# Shaping a minibinder for a Dam-replacing protein HTH domain

The target is a Dam-replacing protein HTH domain-containing protein from Propionibacteriales, and the sequence used may be just one domain of it.

Target sequence: MSQLDFTNQVYDYLRTLGEPGDEVISRIKPWLKATYGLDEREAVHARKIAMGRLFARGLIHRVNARGPYVRILG

The site is rich in positive charge. Its helical part includes Lys29, Glu40, Val44, Arg47, Lys48, Met51, Gly52 and Phe55, while loops supply Arg27 and the stretch from His61 to Pro68.

The binder is a helical minibinder of 93 residues, starting from this sequence: SELFRKADEAYKDPRVRRYVEFAEYLYYNFDGPMSYKEVQEYLAARGLKVSESAARKFLEALKFLEKVDLEDDIEKQSRYMAKAVLILAEAAQ

Every structure and outcome here comes from prediction, and none has been measured. Each step changes the current lead, the best design so far, and is judged against it.

## Step 1

What happens when the binder takes Phe4Asp in helix 1, Tyr27Lys in helix 2 and Glu71Ile in a loop?

The combination is computed to be strongly unfavorable, and the starting design remains the current lead. In that design, Phe4 rests against the target's Arg66, Tyr27 lies against its Lys48, and Glu71 only grazes its Lys29. The variant cannot be placed reliably on the target, so its contacts are unknown. Losing two rings and putting a lysine near a target lysine are both plausible costs.

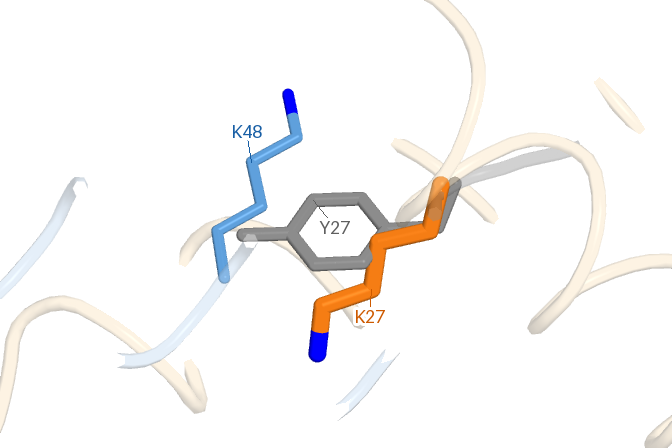
Tyr27Lys is shown near the target's Lys48, with the old side chain in gray, the new one in orange and target residues in blue. Dashes in these pictures mark polar contacts in a single prediction; the discussion ignores those that don't recur across predictions.

## Step 2

How does the design fare with Tyr27Asn in helix 2, plus Met81Lys and Val85Ile in helix 5?

This set is computed to be strongly unfavorable and is dropped. Besides removing the ring at 27, it alters Met81, which nestles against the target's Arg62, Arg66 and Gly67, and Val85, which meets its Ala65. No dependable complex emerges. A lysine between two arginines may be repelled, but its effect cannot be separated from the others.

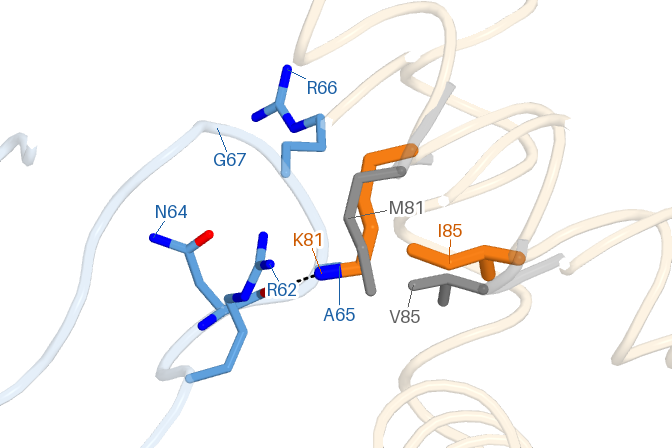
Met81Lys and Val85Ile are shown with the target's Arg62 and Asn64 through Gly67.

## Step 3

What follows from Ala7Glu and Asp8Arg in helix 1, together with Gln77Arg in helix 5?

These changes are computed to be strongly unfavorable, so none is kept. Asp8 forms a salt bridge with the target's Arg66, whereas Ala7 only brushes the target's Ala65, and Gln77 its Gly67 and Pro68. The variant's position is uncertain. Reversing a paired charge and adding a second arginine probably suits this basic surface poorly.

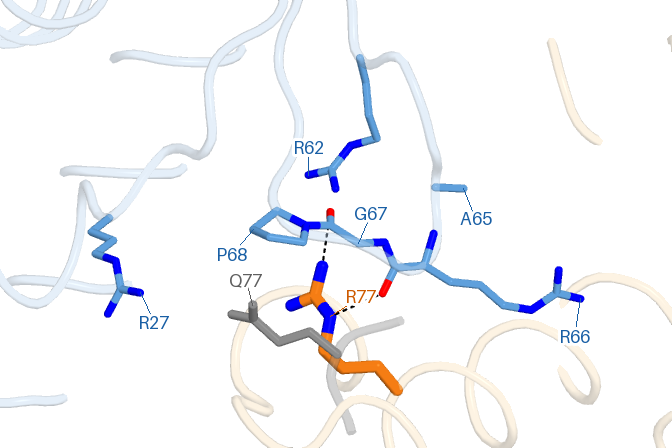
Gln77Arg is shown with the target's Arg27, Arg62 and Ala65 through Pro68.

## Step 4

What is the effect of Phe4Leu and Ala7Tyr in helix 1, combined with Tyr27Ile?

The trio is computed to be strongly unfavorable and is set aside. Again there is no trustworthy arrangement to inspect. Leucine and isoleucine are hydrophobic, but lack the flat faces that the original rings present to the target's Arg66 and Lys48. A tyrosine at 7 might also crowd the target's loop near Ala65.

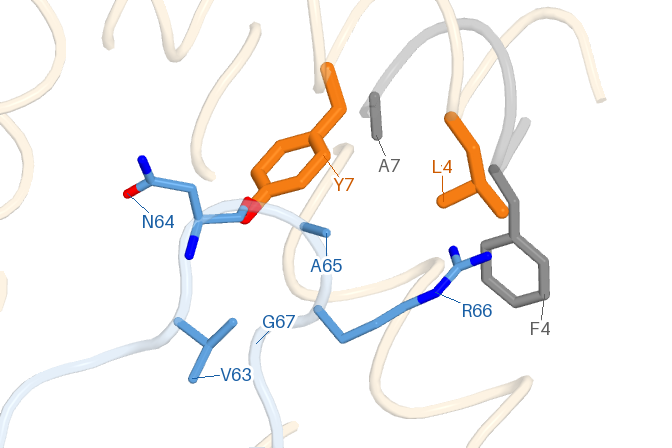
Ala7Tyr and Phe4Leu are shown beside target residues Val63 through Gly67.

## Step 5

Where do Phe4Lys, Asp8Arg and the helix 2 change Glu24Asp leave the design?

Together they are computed to be unfavorable, and the current lead stands. Glu24 lies along the target's Arg62 and forms a salt bridge with it, which the shorter aspartate may struggle to reach. The other changes make both helix 1 partners of the target's Arg66 positive. These explanations are tentative, since the variant has no clear placement.

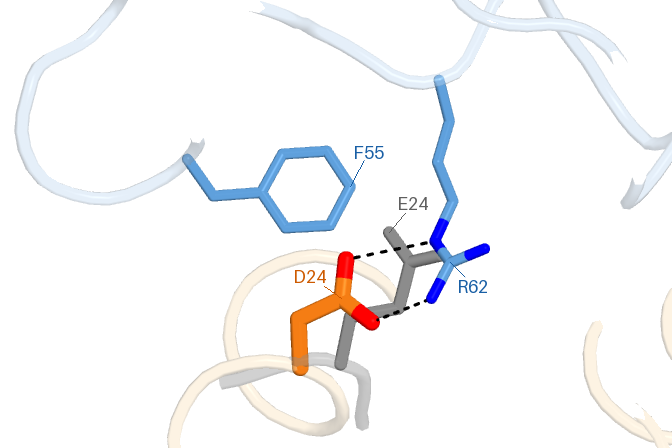
Glu24Asp is shown with the target's Phe55 and Arg62.

## Step 6

What does pairing Asp8Met with Tyr27Trp do?

The pair is computed to be unfavorable and goes no further. Methionine cannot reproduce the salt bridge to the target's Arg66, and tryptophan offers its Lys48 a bulkier ring. With the new complex unresolved, either change could be responsible.

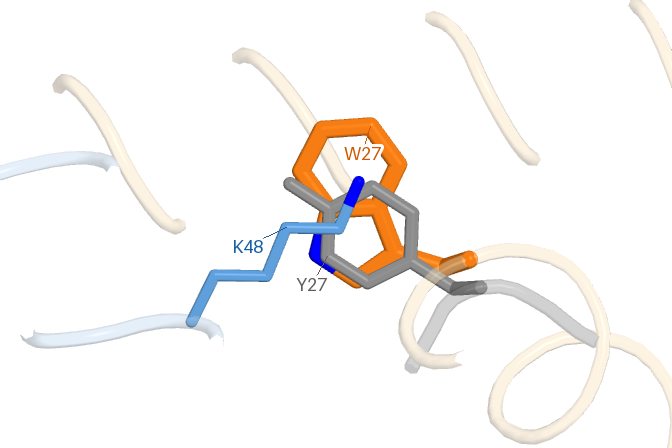
Tyr27Trp is shown next to the target's Lys48.

## Step 7

How does Tyr11Met, alone in helix 1, turn out?

It is computed to be unfavorable, so tyrosine stays. Tyr11 covers the target's Arg62, Asn64 and Ala65, while the methionine variant finds no convincing fit. Because this is a single change, the loss belongs to position 11, and it suggests that a broad ring suits this loop better than a thin, flexible chain.

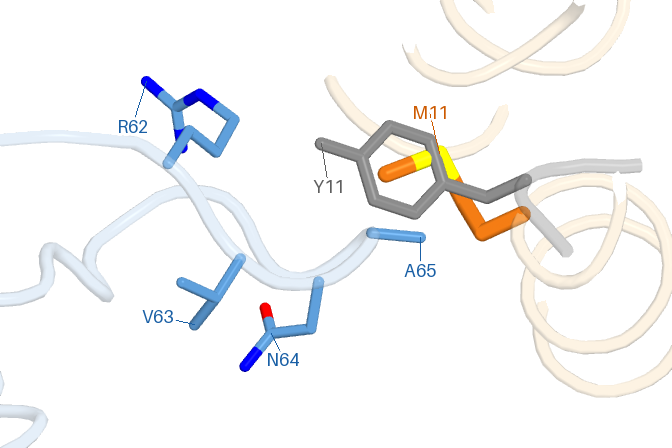
Tyr11Met is shown with target residues Arg62 through Ala65.

## Step 8

What comes of Phe4Arg, Met81Leu and Val85Asn?

The result is computed to be unfavorable, leaving the starting design in place. All three original side chains rest on the target's loop between Arg62 and Gly67. Arginine at 4 could repel the target's Arg66, and leucine and asparagine may fit less snugly, but the predicted complex is too uncertain to tell.

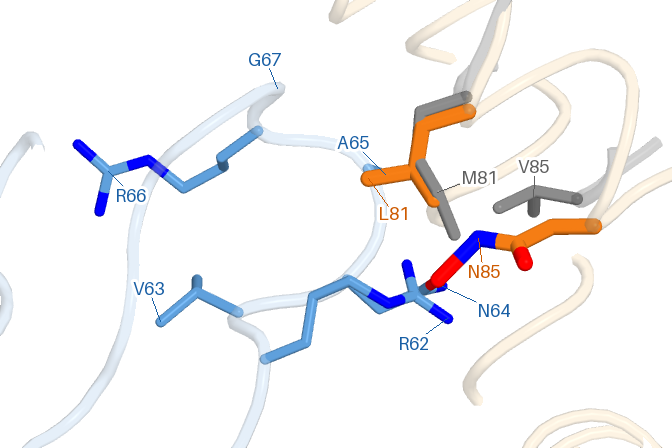
Met81Leu and Val85Asn are shown with target residues Arg62 through Gly67.

## Step 9

How does the design respond to Val68Tyr in helix 4?

The change is computed to be about neutral and is not adopted. Valine hardly reaches the target's Gly67, whereas tyrosine hydrogen-bonds to that residue's backbone and to the target's Arg62. Meanwhile, the binder's Asp69 loses its backbone hydrogen bond to the target's Lys29. The gains and the loss may roughly cancel.

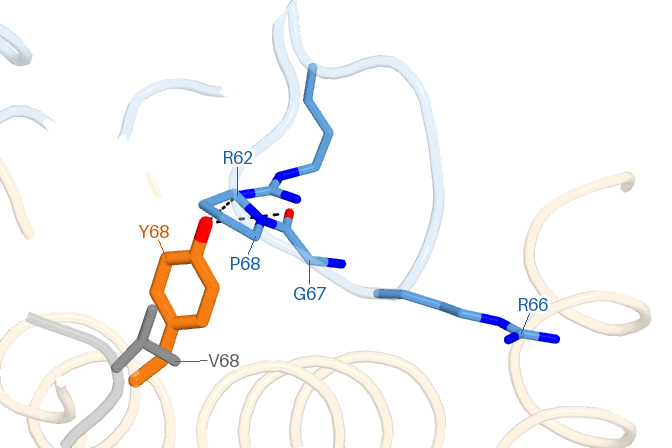
Val68Tyr is shown with the target's Arg62, Arg66, Gly67 and Pro68.

## Step 10

What happens with Asp69Ala, also in helix 4?

This change is computed to be favorable, and the variant becomes the current lead. Asp69 has a salt bridge to the target's Arg47 and a backbone hydrogen bond to its Lys29. Alanine has neither, and only skims the target's Lys29, Val44 and Arg47. The contacts do not explain the gain, though alanine's preference for helices may contribute.

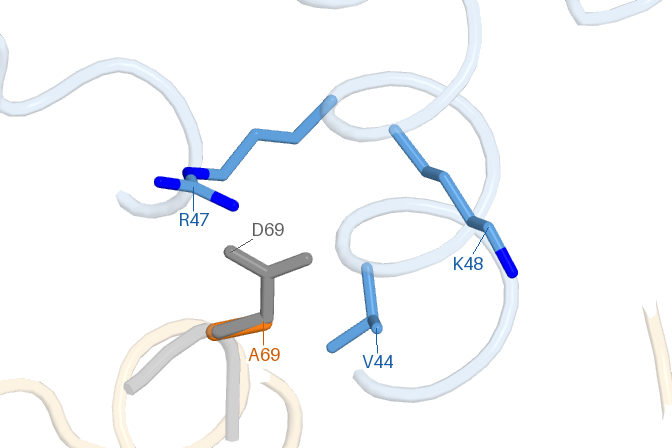
Asp69Ala is shown with the target's Val44, Arg47 and Lys48.

## Step 11

What is the outcome of Tyr11Trp, Leu70Glu in helix 4 and Gln77Glu?

The three together are computed to be favorable, and all carry forward. Trp11 keeps tyrosine's contacts, extends to the target's Val63 and hydrogen-bonds to its backbone, as the larger ring and its NH group allow. Glu70 retains the backbone hydrogen bond to the target's Lys29 but gives up leucine's packing on Val44.

Where Gln77 rests on the target's Pro68, Glu77 also meets Gly67 and forms a salt bridge with Arg27. Nearby, the binder's Asp72 gains a backbone hydrogen bond to that arginine, and its Ile74 leaves the target's Pro68. Better loop coverage and charge matching are both likely contributors.

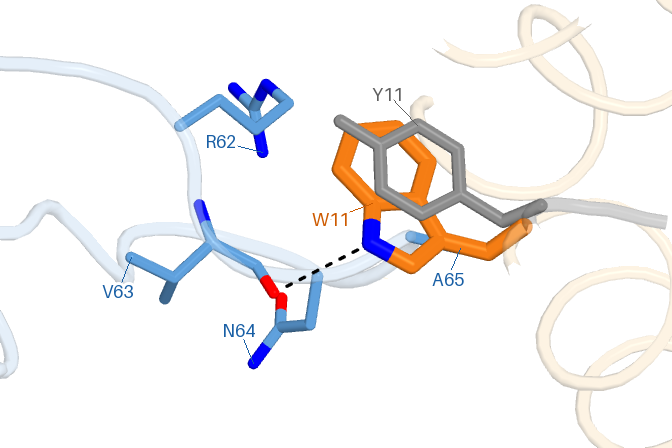
Tyr11Trp is shown with target residues Arg62 through Ala65.

## Step 12

How do Phe30Met, in a loop, and Ser78Ala, in helix 5, fare together?

They are computed to be strongly unfavorable and are discarded. Either residue at 30 makes only faint contact with the target's Lys48. Ser78 sits against the target's Arg66 and hydrogen-bonds to the backbone of Gly67, whereas alanine merely grazes Ala65 and Arg66. Two salt bridges also disappear, from the binder's Asp31 to the target's Lys48 and from Glu77 to its Arg27. These polar losses may account for the decline.

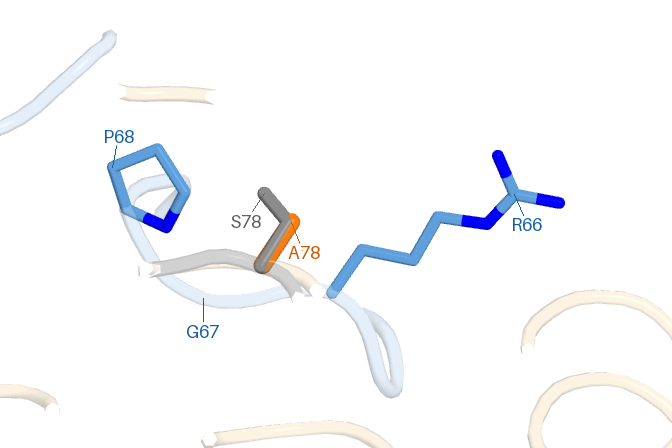
Ser78Ala is shown with the target's Arg66, Gly67 and Pro68.

## Step 13

What results from Trp11Tyr alongside Met81Trp?

This pairing is computed to be strongly unfavorable, so Trp11 and Met81 remain. Tyr11 touches only the target's Asn64 and Ala65, losing Arg62, Val63 and the hydrogen bond. Trp81 adds the target's Ala65 and Gly67 to methionine's contacts with Arg62 and Arg66.

The binder's Ser78 gains a hydrogen bond to the backbone of the target's Arg66 but stops packing on it, and Glu77 slips off the target's Gly67. Bulk at 81 may displace its neighbors, although the smaller ring at 11 could matter as much.

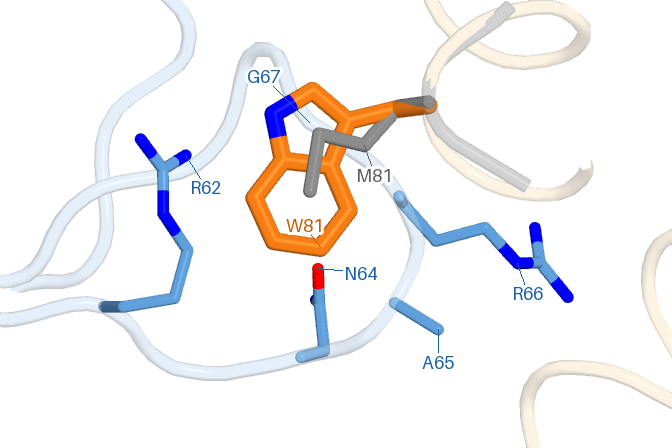
Met81Trp is shown with the target's Arg62 and Asn64 through Gly67.

## Step 14

What do Ser78Asp and Val85Thr do in helix 5?

The pair is computed to be favorable and joins the current lead. Like serine, Asp78 lies against the target's Arg66 and hydrogen-bonds to the backbone of Gly67. Thr85 meets the target's Ala65 just as the similarly shaped valine does, and the binder's Met81 now packs there too. With contacts so similar, the cause is unclear, but extra negative charge near the target's arginines may help.

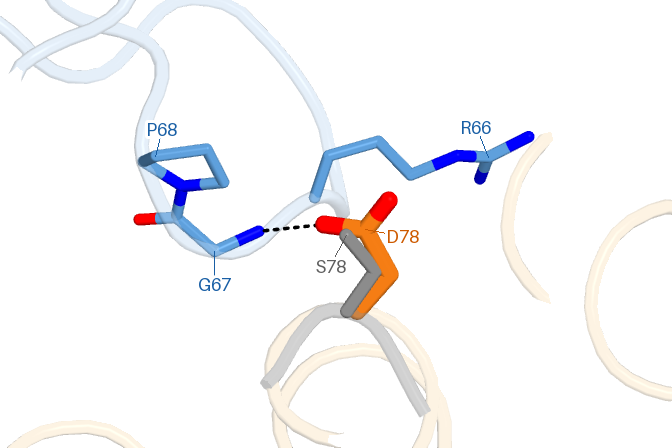
Ser78Asp is shown with the target's Arg66, Gly67 and Pro68.

## Step 15

How does the design do with Glu21Tyr and Tyr28Phe in helix 2, plus Tyr42Arg in helix 3?

This set is computed to be favorable, and all three changes are kept. Glu21 has no lasting contact, but Tyr21 rests on the target's His61 and hydrogen-bonds both to it and to the backbone of Arg62. Phe28 preserves tyrosine's packing on the target's Lys48, Met51, Gly52 and Phe55, a largely nonpolar patch that seems not to need the hydroxyl.

Neither residue at 42 engages the target steadily. Elsewhere, the binder's Phe30 gains a backbone hydrogen bond to the target's Lys48, and Glu70 ends up without packing on its Val44. Tyr21 is the most visible addition, though its share is not isolated.

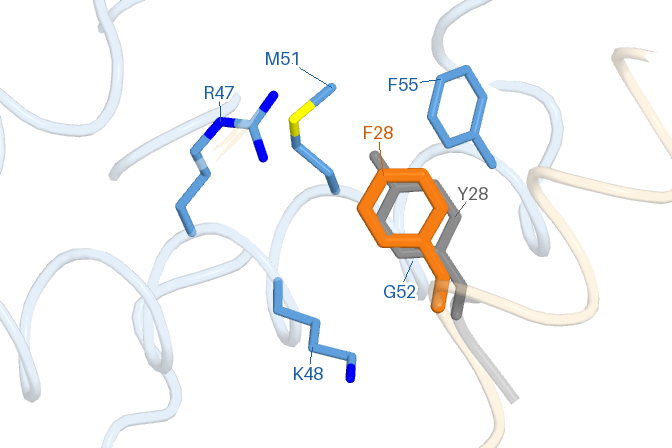
Tyr28Phe is shown with the target's Arg47, Lys48, Met51, Gly52 and Phe55.

## Step 16

What happens when Tyr21Trp is made on its own?

The swap is computed to be unfavorable, and Tyr21 stays. Tryptophan still lies on the target's His61 and bonds to the backbone of Arg62, but the hydrogen bond to His61 is gone. Tyrosine's hydroxyl, which can both donate and accept, probably serves this spot better than a larger ring.

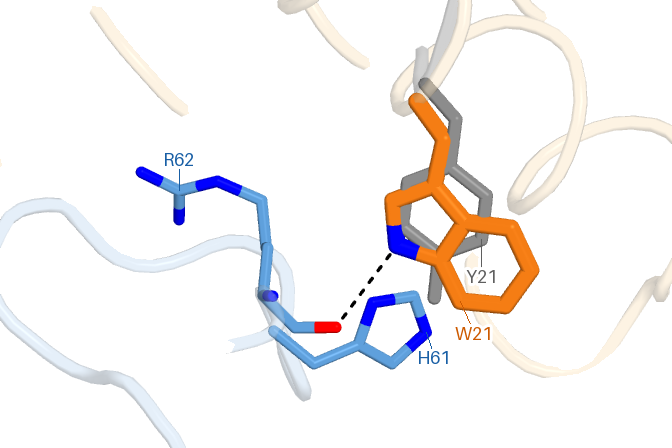
Tyr21Trp is shown with the target's His61 and Arg62.

## The resulting design

The best design overall comes from step 15. It carries Tyr11Trp, Glu21Tyr, Tyr28Phe, Tyr42Arg, Asp69Ala, Leu70Glu, Gln77Glu, Ser78Asp and Val85Thr. It is computed to be far more favorable than the start, and its interface is predicted with confidence.

Final sequence: SELFRKADEAWKDPRVRRYVYFAEYLYFNFDGPMSYKEVQERLAARGLKVSESAARKFLEALKFLEKVAEEDDIEKEDRYMAKATLILAEAAQ

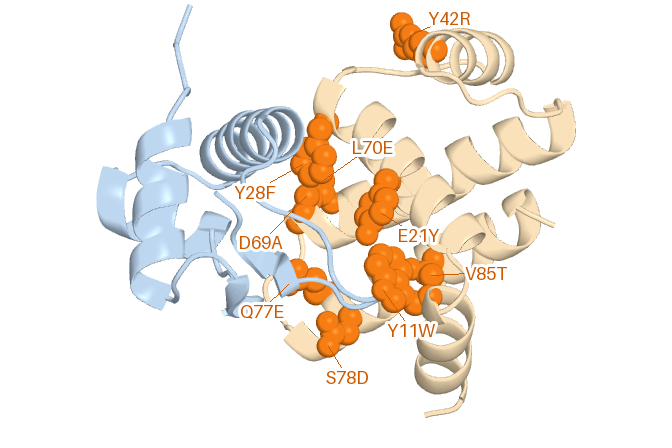
The whole final complex is shown with the target in pale blue, the binder in pale orange and side chains that differ from the start as orange spheres.

## What this target wants

The predictions favor aromatic rings along the target's loop from His61 to Arg66: binder Trp11 and Tyr21, which both add hydrogen bonds, and Phe4. On the target's helical face, they favor Phe28 on the patch around Met51 and Tyr27 against Lys48. Helix 5 completes the packing with Ile74, a flexible Met81 and a compact Thr85.

Acidic side chains on the binder match the target's basic ones: Asp8 with Arg66, Glu24 with Arg62, Asp31 with Lys48, Asp72 with Lys29 and Glu77 with Arg27. Position 78 appears to want a small polar residue that can bond to the backbone of the target's Gly67. Yet a salt bridge is no guarantee, since alanine is preferred to aspartate at 69.

Single changes argue against methionine at 11 and tryptophan at 21. Combined changes suggest, less firmly, avoiding positive charge at 4, 8, 27, 77 and 81, the loss of the rings at 4 and 27, alanine at 78 and extra bulk at 81.